Interviewer: The target is Mini-ribonuclease 3 from Gemella, or possibly one domain of it: MEKAITFKFTEKNFDNPKQMQALTLAYIGDSIYDIISREYIMKHHLGKINDLHHTVSTIVSARAQARFMMYLLEENFLTEEEKKIYNRAKNQKNNSKAKNSSIMEYKLATGLEAVFGYLYLEKNFERLEEMFNHIIKFYEKKQ

The starting binder is a nanobody, numbered sequentially along its chain: EVQLVESGGGLVQAGGSLRLSCVASGITIEDDMMAWYRQPPGNERDWVATIYDDLTLYADSVKGRFTVSRDNAKNTLYLQMNSLEPEDTATYYCWDDETDIWGQGTLVTVSS

Folding the sequences together gives this model.
């Protein structure tokens, strides 16, 4: 059965998520991915709050997100539209001076967040769930 | 001091194969995201392949022909290039994401 997460803060959908800036999509996607990940952990990992903090980082960190994005790309799991969103996010030229660590890791993680943000704003919750479940299959196999 | 040193380039006929090596010193590359790039004569540097742990990605132009791999015991990144085409002619560079260090490059020339 379809289940939409619909907040009543605004009365209308975003007009054209495809055309939104990639970093804006990543902005909301960061929160959506984080919420979904924490709910998954709460349902599957009973334990003290300190254990939850450690477990959360294995799914939501930039390193984890980068690995999950590489997995999705290697599997050719993304649709053509999702690939366009990912590529725009990865190629954003808002970086200041290059830092000495993890430049590609950041780009991959930002790409994952942008795709999640895109799917959320499109209200494509079925695809959002499908993508997260696919990521979790990879995560659980590596445990 | 951190260095990446590529080797294995040379002249090869179309359809041939070469294996490039990138030996790292001053760092351990085992867990690093690393990549191969190439710069064709008179052109911009293009991404070729990336490796991160056991995951790999390839540019469409080389998928199925090139394989990136890593030997942690030798602290060395490899690029196996098969079915080479004249369009593969370029200087090939390895790159480490964590340090943002590039090698000096190794020239590959593919003749028709």
């Amino acid at each position: 059965m379809e289940k939409a997460i619909t907040f009543k803060f605004t009365e209308k959908n975003f007009d054209n998520p495809k055309q939104m800036q990639a970093l804006t999509l990543a902005y909301i996607g960061d929160s959506i991915y984080d919420i979904i990940s924490r709910e998954y952990i709460m349902k599957h990992h009973l334990g003290k709050i300190n254990d939850l903090h450690h477990t959360v980082s294995t799914i939501v960190s930039a390193r984890a997100q980068a690995r999950f994005m590489m997995y999705l790309l290697e599997e050719n799991f993304l649709t053509e539209e999702e690939k366009k969103i990912y590529n725009r996010a990865k190629n954003q030229k808002n970086n200041s001076k290059a830092k000495n660590s993890s430049i590609m890791e950041y780009k991959l993680a930002t790409g994952l967040e942008a795709v999640f943000g895109y799917l959320y704003l499109e209200k494509n919750f079925e695809r959002l769930e499908e993508m997260f479940n696919h990521i979790i299959k990879f995560y659980e196999k590596k445990q | 001091e951190v260095q990446l040193v590529e080797s294995g380039g040379g002249l090869v006929q179309a359809g041939g194969s070469l294996r490039l090596s990138c030996v790292a010193s001053g760092i351990t590359i085992e867990d690093d995201m690393m990549a191969w790039y190439r710069q064709p004569p008179g052109n911009e540097r293009d991404w070729v392949a990336t490796i991160y742990d056991d995951l790999t990605l390839y540019a469409d132009s080389v998928k199925g022909r090139f394989t990136v791999s890593r030997d942690n015991a030798k602290n060395t990144l490899y690029l196996q290039m098969n079915s080479l085409e004249p369009e593969d002619t370029a200087t090939y560079y390895c790159w480490d994401d964590e340090t943002d260090i590039w090698g000096q490059g190794t020239l590959v020339t593919v003749s028709s």

Where do they meet?

Designer: The binder's CDR2 lies against helical target residues, including R63, R67, M70, Y71 and K142. CDR3 meets the target's S102 to E105, where a loop enters a helix. All structures and binding effects here come from prediction, not laboratory measurement.

Interviewer: What does D to E at binder position 97 do?

Designer: Predicted binding is reduced. D97, in CDR3, hydrogen-bonds to the backbone of the target's I103, M104 and E105, while the mutant has no reliable placement. Glutamate keeps the charge but probably reaches too far for those bonds.

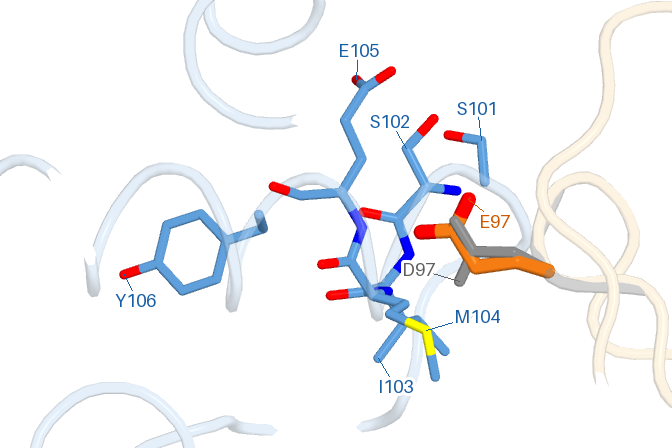
D to E at position 97, overlaid on the earlier pose near S101 to Y106, with the old side chain gray, the new orange and target residues blue. The close-ups each come from a single predicted structure, whose polar contacts are dashed; the text goes by what most predictions agree on, which may be fewer bonds.

Interviewer: And Y to P at position 52, with D to S at 54?

Designer: That mutant comes out far behind in the prediction, with an uncertain pose. In CDR2, Y52 hydrogen-bonds to the target's R63 and rests against R67 and M70, while D54 forms a salt bridge with K142. Proline lacks the ring's reach and serine the charge, so either could be responsible.

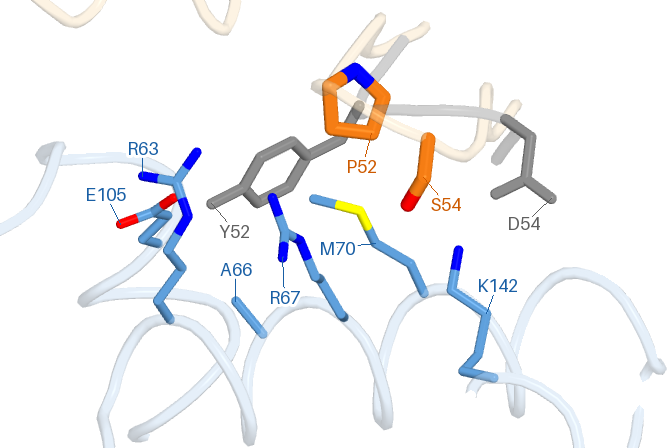
Y to P at position 52 and D to S at 54, near the target's R63, R67, M70 and K142.

Interviewer: What about E to R at position 98?

Designer: It is expected to enhance affinity, and this becomes the working design. The CDR3 glutamate only grazes the target's S101 and S102, and arginine only S101, so direct contacts don't explain the gain.

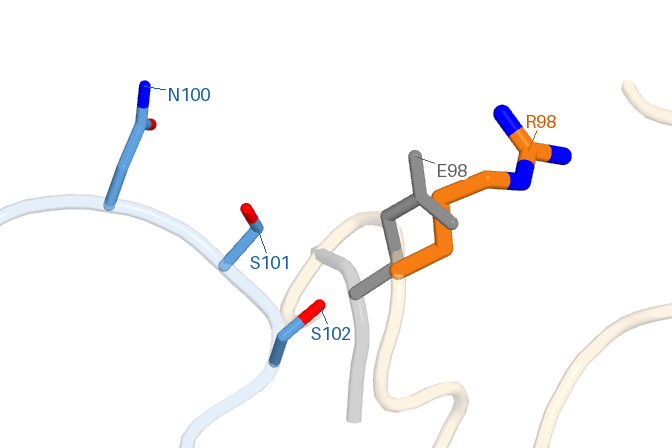
E to R at position 98, beside the target's N100, S101 and S102.

Interviewer: How does L to F at position 55 fare?

Designer: Predicted binding is greatly reduced. The binder's L55 nestles among the target's R67, M70, Y71 and F138, whereas the mutant finds no convincing pose. Phenylalanine is also hydrophobic, but may be too bulky for that hollow.

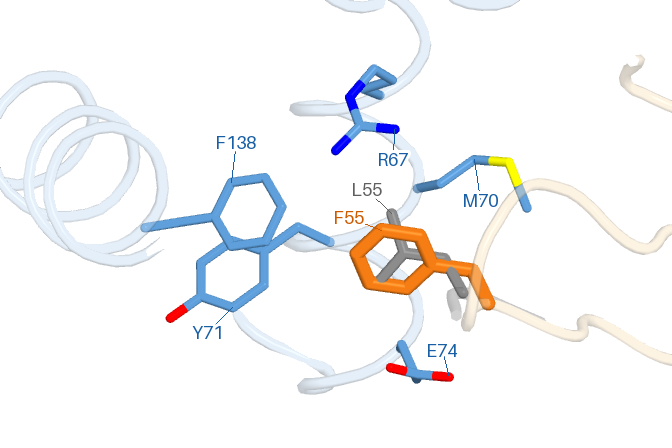
L to F at position 55, among the target's R67, M70, Y71 and F138.

Interviewer: Suppose we combine Y to R at position 52 with D to H at 97.

Designer: We expect a much weaker binder. R52 keeps the tyrosine's neighbors and bonds to the target's R63 backbone, but brings positive charge close to R63 and R67. H97 touches E105 and loses aspartate's backbone bonds. Both changes look unfavorable, though their effects can't be separated.

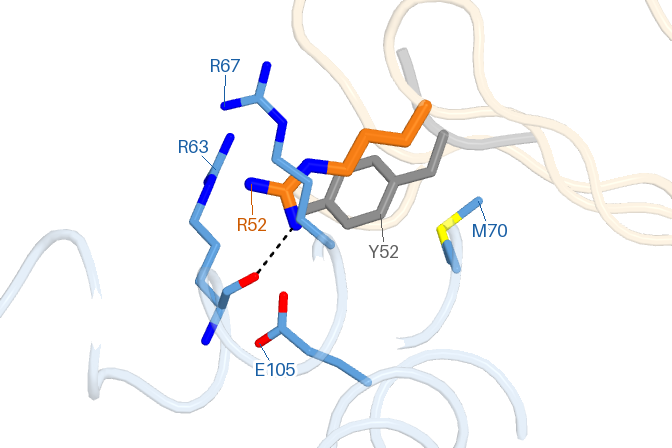
Y to R at position 52, near the target's R63, R67 and M70.

Interviewer: And D to N at position 54, with D to V at 97?

Designer: This pair is expected to reduce affinity sharply. Neutral N54 gives up the salt bridge to the target's K142 and just brushes E74. V97 lies against S101, with no side-chain oxygen to accept backbone hydrogen bonds. Either loss could matter.

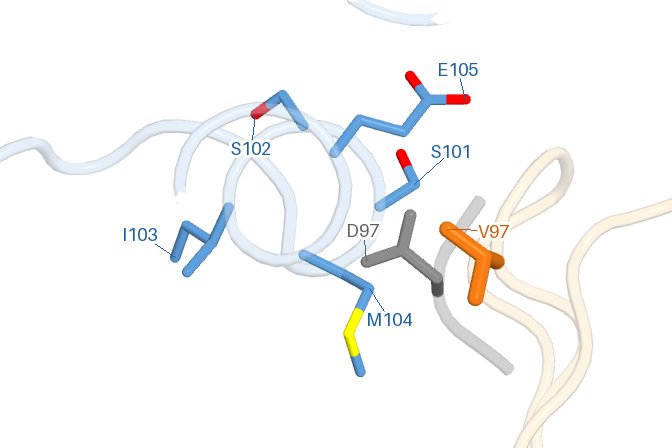
D to V at position 97, beside the target's S101 to E105.

Interviewer: What happens with R to M at position 98?

Designer: It comes out behind in the prediction. Where arginine skims the target's S101, methionine skims N100 through S102. The binder's D31 also loses a backbone hydrogen bond with R63, so the effect may be indirect.

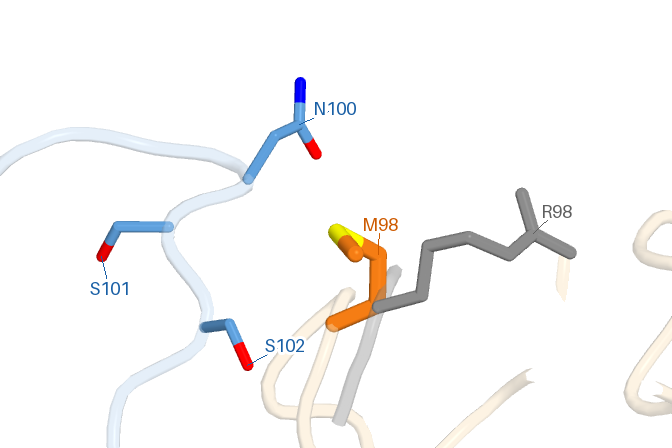
R to M at position 98, near the target's N100, S101 and S102.

Interviewer: How about D to A at position 53?

Designer: Predicted binding is reduced. The binder's D53 forms a salt bridge with the target's R67, which alanine hardly reaches. Losing that charge pair is the likely cost.

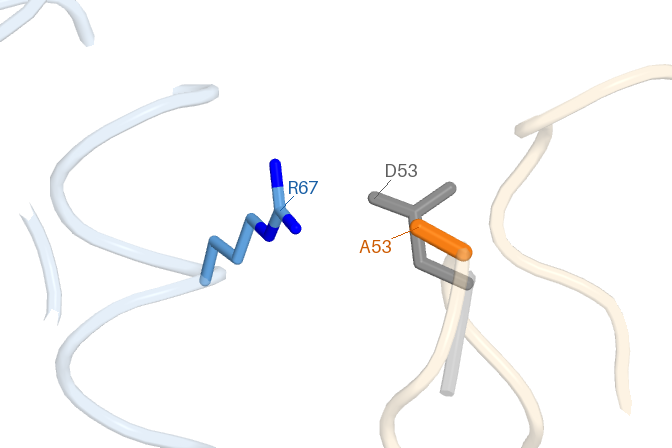
D to A at position 53, opposite the target's R67.

Interviewer: What does D to L at position 97 give?

Designer: A much weaker binder is expected. Leucine contacts the target's E105 but cannot replace aspartate's backbone bonds. The target's M104 also leaves the binder's M33 and T50 and meets W47, suggesting that the whole interface shifts.

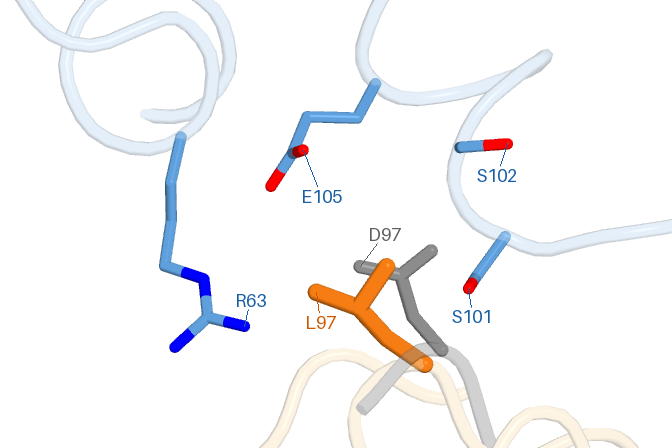
D to L at position 97, with the old binder overlaid on the new pose near the target's R63, S101, S102 and E105.

Interviewer: And T to V at position 50?

Designer: That substitution is expected to reduce affinity. T50, in CDR2, touches the target's M104. Valine, similar in size but without the hydroxyl, keeps that contact and adds M70, while the binder's L57 loses M70. The added hydrophobic contact may simply displace a useful one.

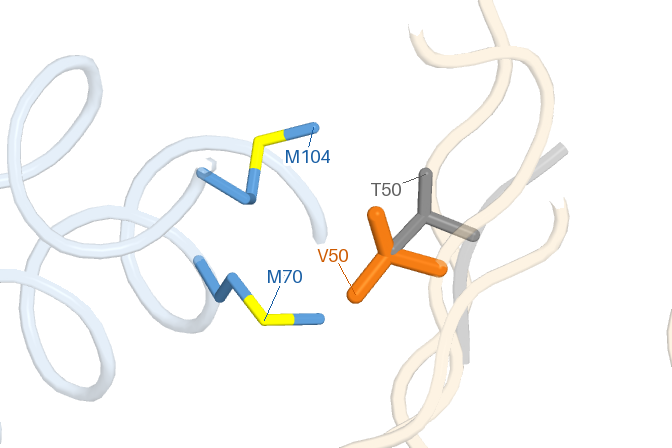
T to V at position 50, near the target's M70 and M104.

Interviewer: What about T to R at position 50, plus L to I at 57?

Designer: The mutant falls behind in the prediction. R50 reaches the target's M70 as well as M104, and I57 adds E74 to leucine's contacts with M70 and L73. However, the binder's Y52 loses its hold on R63, hydrogen bond included, which may outweigh those additions.

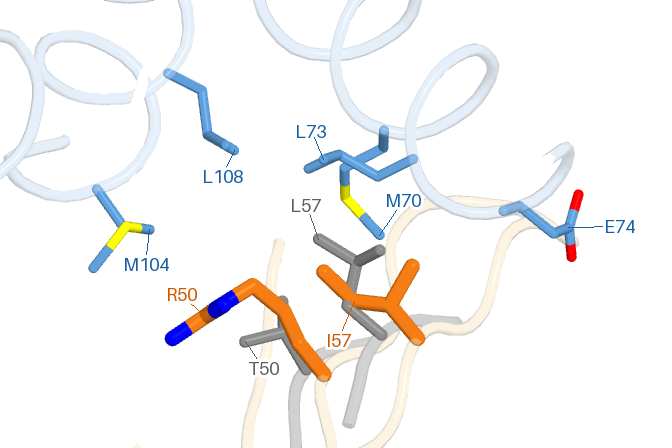
T to R at position 50 and L to I at 57, near the target's M70, L73, E74 and M104.

Interviewer: And T to M at position 50, plus L to F at 57?

Designer: Predicted binding drops steeply. M50 trades the target's M104 for M70, F57 trades M70 for E74, and the binder's W95 loses M104. Together, the larger side chains seem to disturb the fit around those methionines.

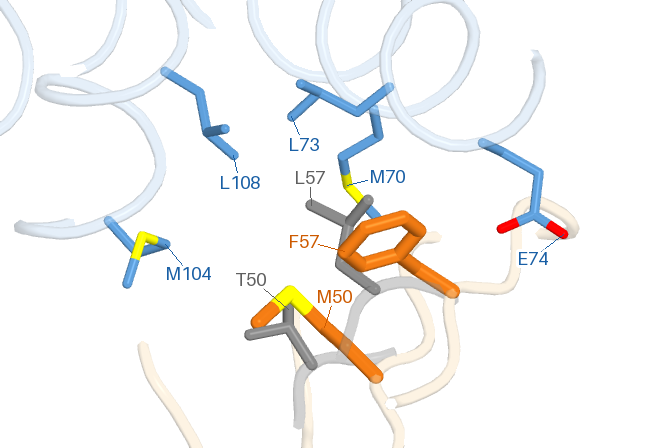
T to M at position 50 and L to F at 57, near the target's M70, L73, E74 and M104.

Interviewer: How does Y to H at position 52 do alongside D to L at 97?

Designer: It lands far behind in the prediction, without a trustworthy pose. Histidine may not match tyrosine's reach to the target's R63, but L97 is already very costly alone, so this says little about H52.

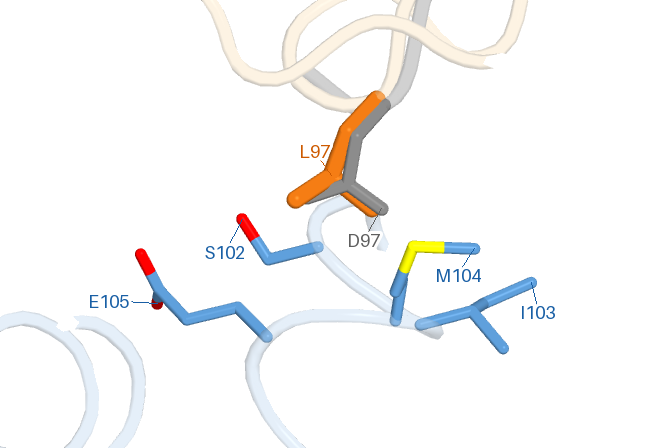
D to L at position 97, overlaid on the earlier pose beside the target's S102 to E105.

Interviewer: What of D to E at position 32, with R to E at 98?

Designer: Predicted binding is essentially unchanged, so the working design stays. Position 32, in CDR1, has no stable target contact either way, and E98 brushes R63 where arginine brushes S101. E32 might offset the loss of arginine, but the contacts don't show how.

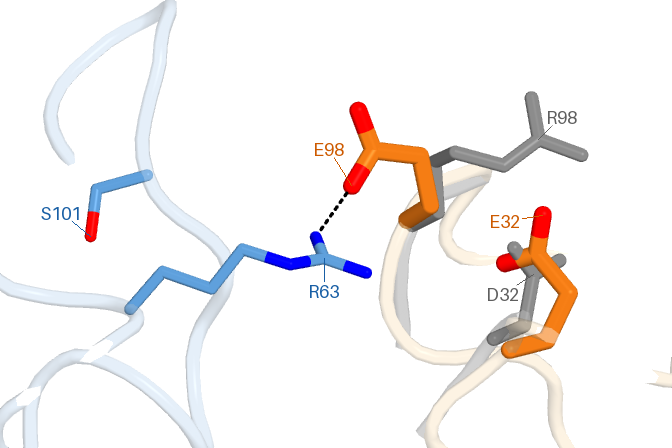
D to E at position 32 and R to E at 98, with the target's R63 and S101.

Interviewer: And D to E at position 32, with I to S at 51?

Designer: Predicted binding is improved, and both substitutions join R98 in the working design. E32 still lacks a steady partner, and CDR2's S51, like isoleucine, only grazes the target's M70. The binder's L57 gains contact with E74, and D97 with I103. The loops may settle better, though neither substitution can be credited alone.

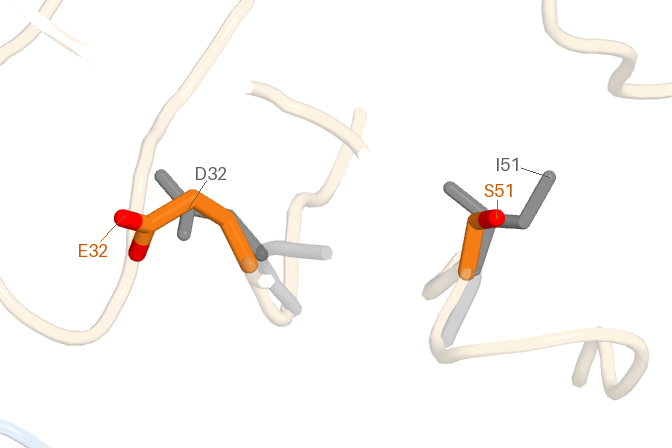
D to E at position 32 and I to S at 51, with no target residue close enough to draw.

Interviewer: What does D to T at position 97 do?

Designer: It is expected to reduce affinity greatly. Threonine still touches the target's M104 but loses the backbone bonds to I103, M104 and E105. Aspartate probably caps the start of that helix, with a combination of length and charge that none of these replacements shares.

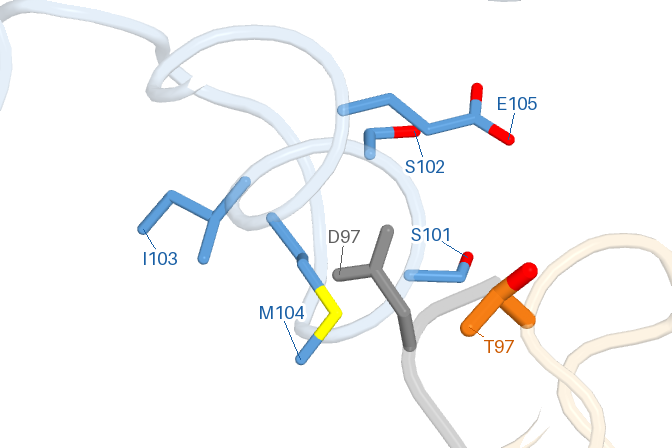
D to T at position 97, beside the target's S101 to E105.

Interviewer: Which design is best overall?

Designer: The one carrying E32, S51 and R98. It comes out far ahead of the start in the prediction, with moderate confidence in its interface.

Its sequence is: EVQLVESGGGLVQAGGSLRLSCVASGITIEDEMMAWYRQPPGNERDWVATSYDDLTLYADSVKGRFTVSRDNAKNTLYLQMNSLEPEDTATYYCWDDRTDIWGQGTLVTVSS

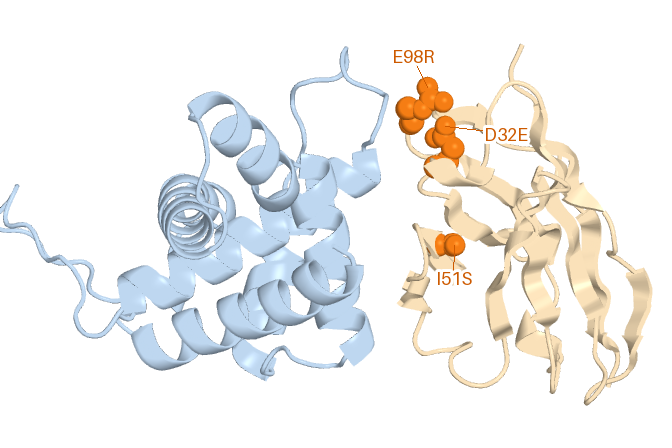
The final complex, target pale blue and binder pale orange, with side chains that differ from the start as orange spheres.

Interviewer: So what does this target want from a binder?

Designer: The predictions favor aspartate at binder position 97, facing the target's I103 to E105 backbone, and leucine at 55, in the hollow by Y71 and F138. They favor an acidic D53 opposite R67 and a small, polar T50 beside M104, which the binder's M33 and W95 also touch. Keeping Y52 by R63, D54 by K142 and L57 by M70 and L73 looks sensible, although those positions change only in pairs.

The predicted gains come from residues with little direct contact. What they argue against is replacing D97, neutralizing D53, adding bulk around the target's M70 and, more tentatively, placing positive charge beside R63 and R67.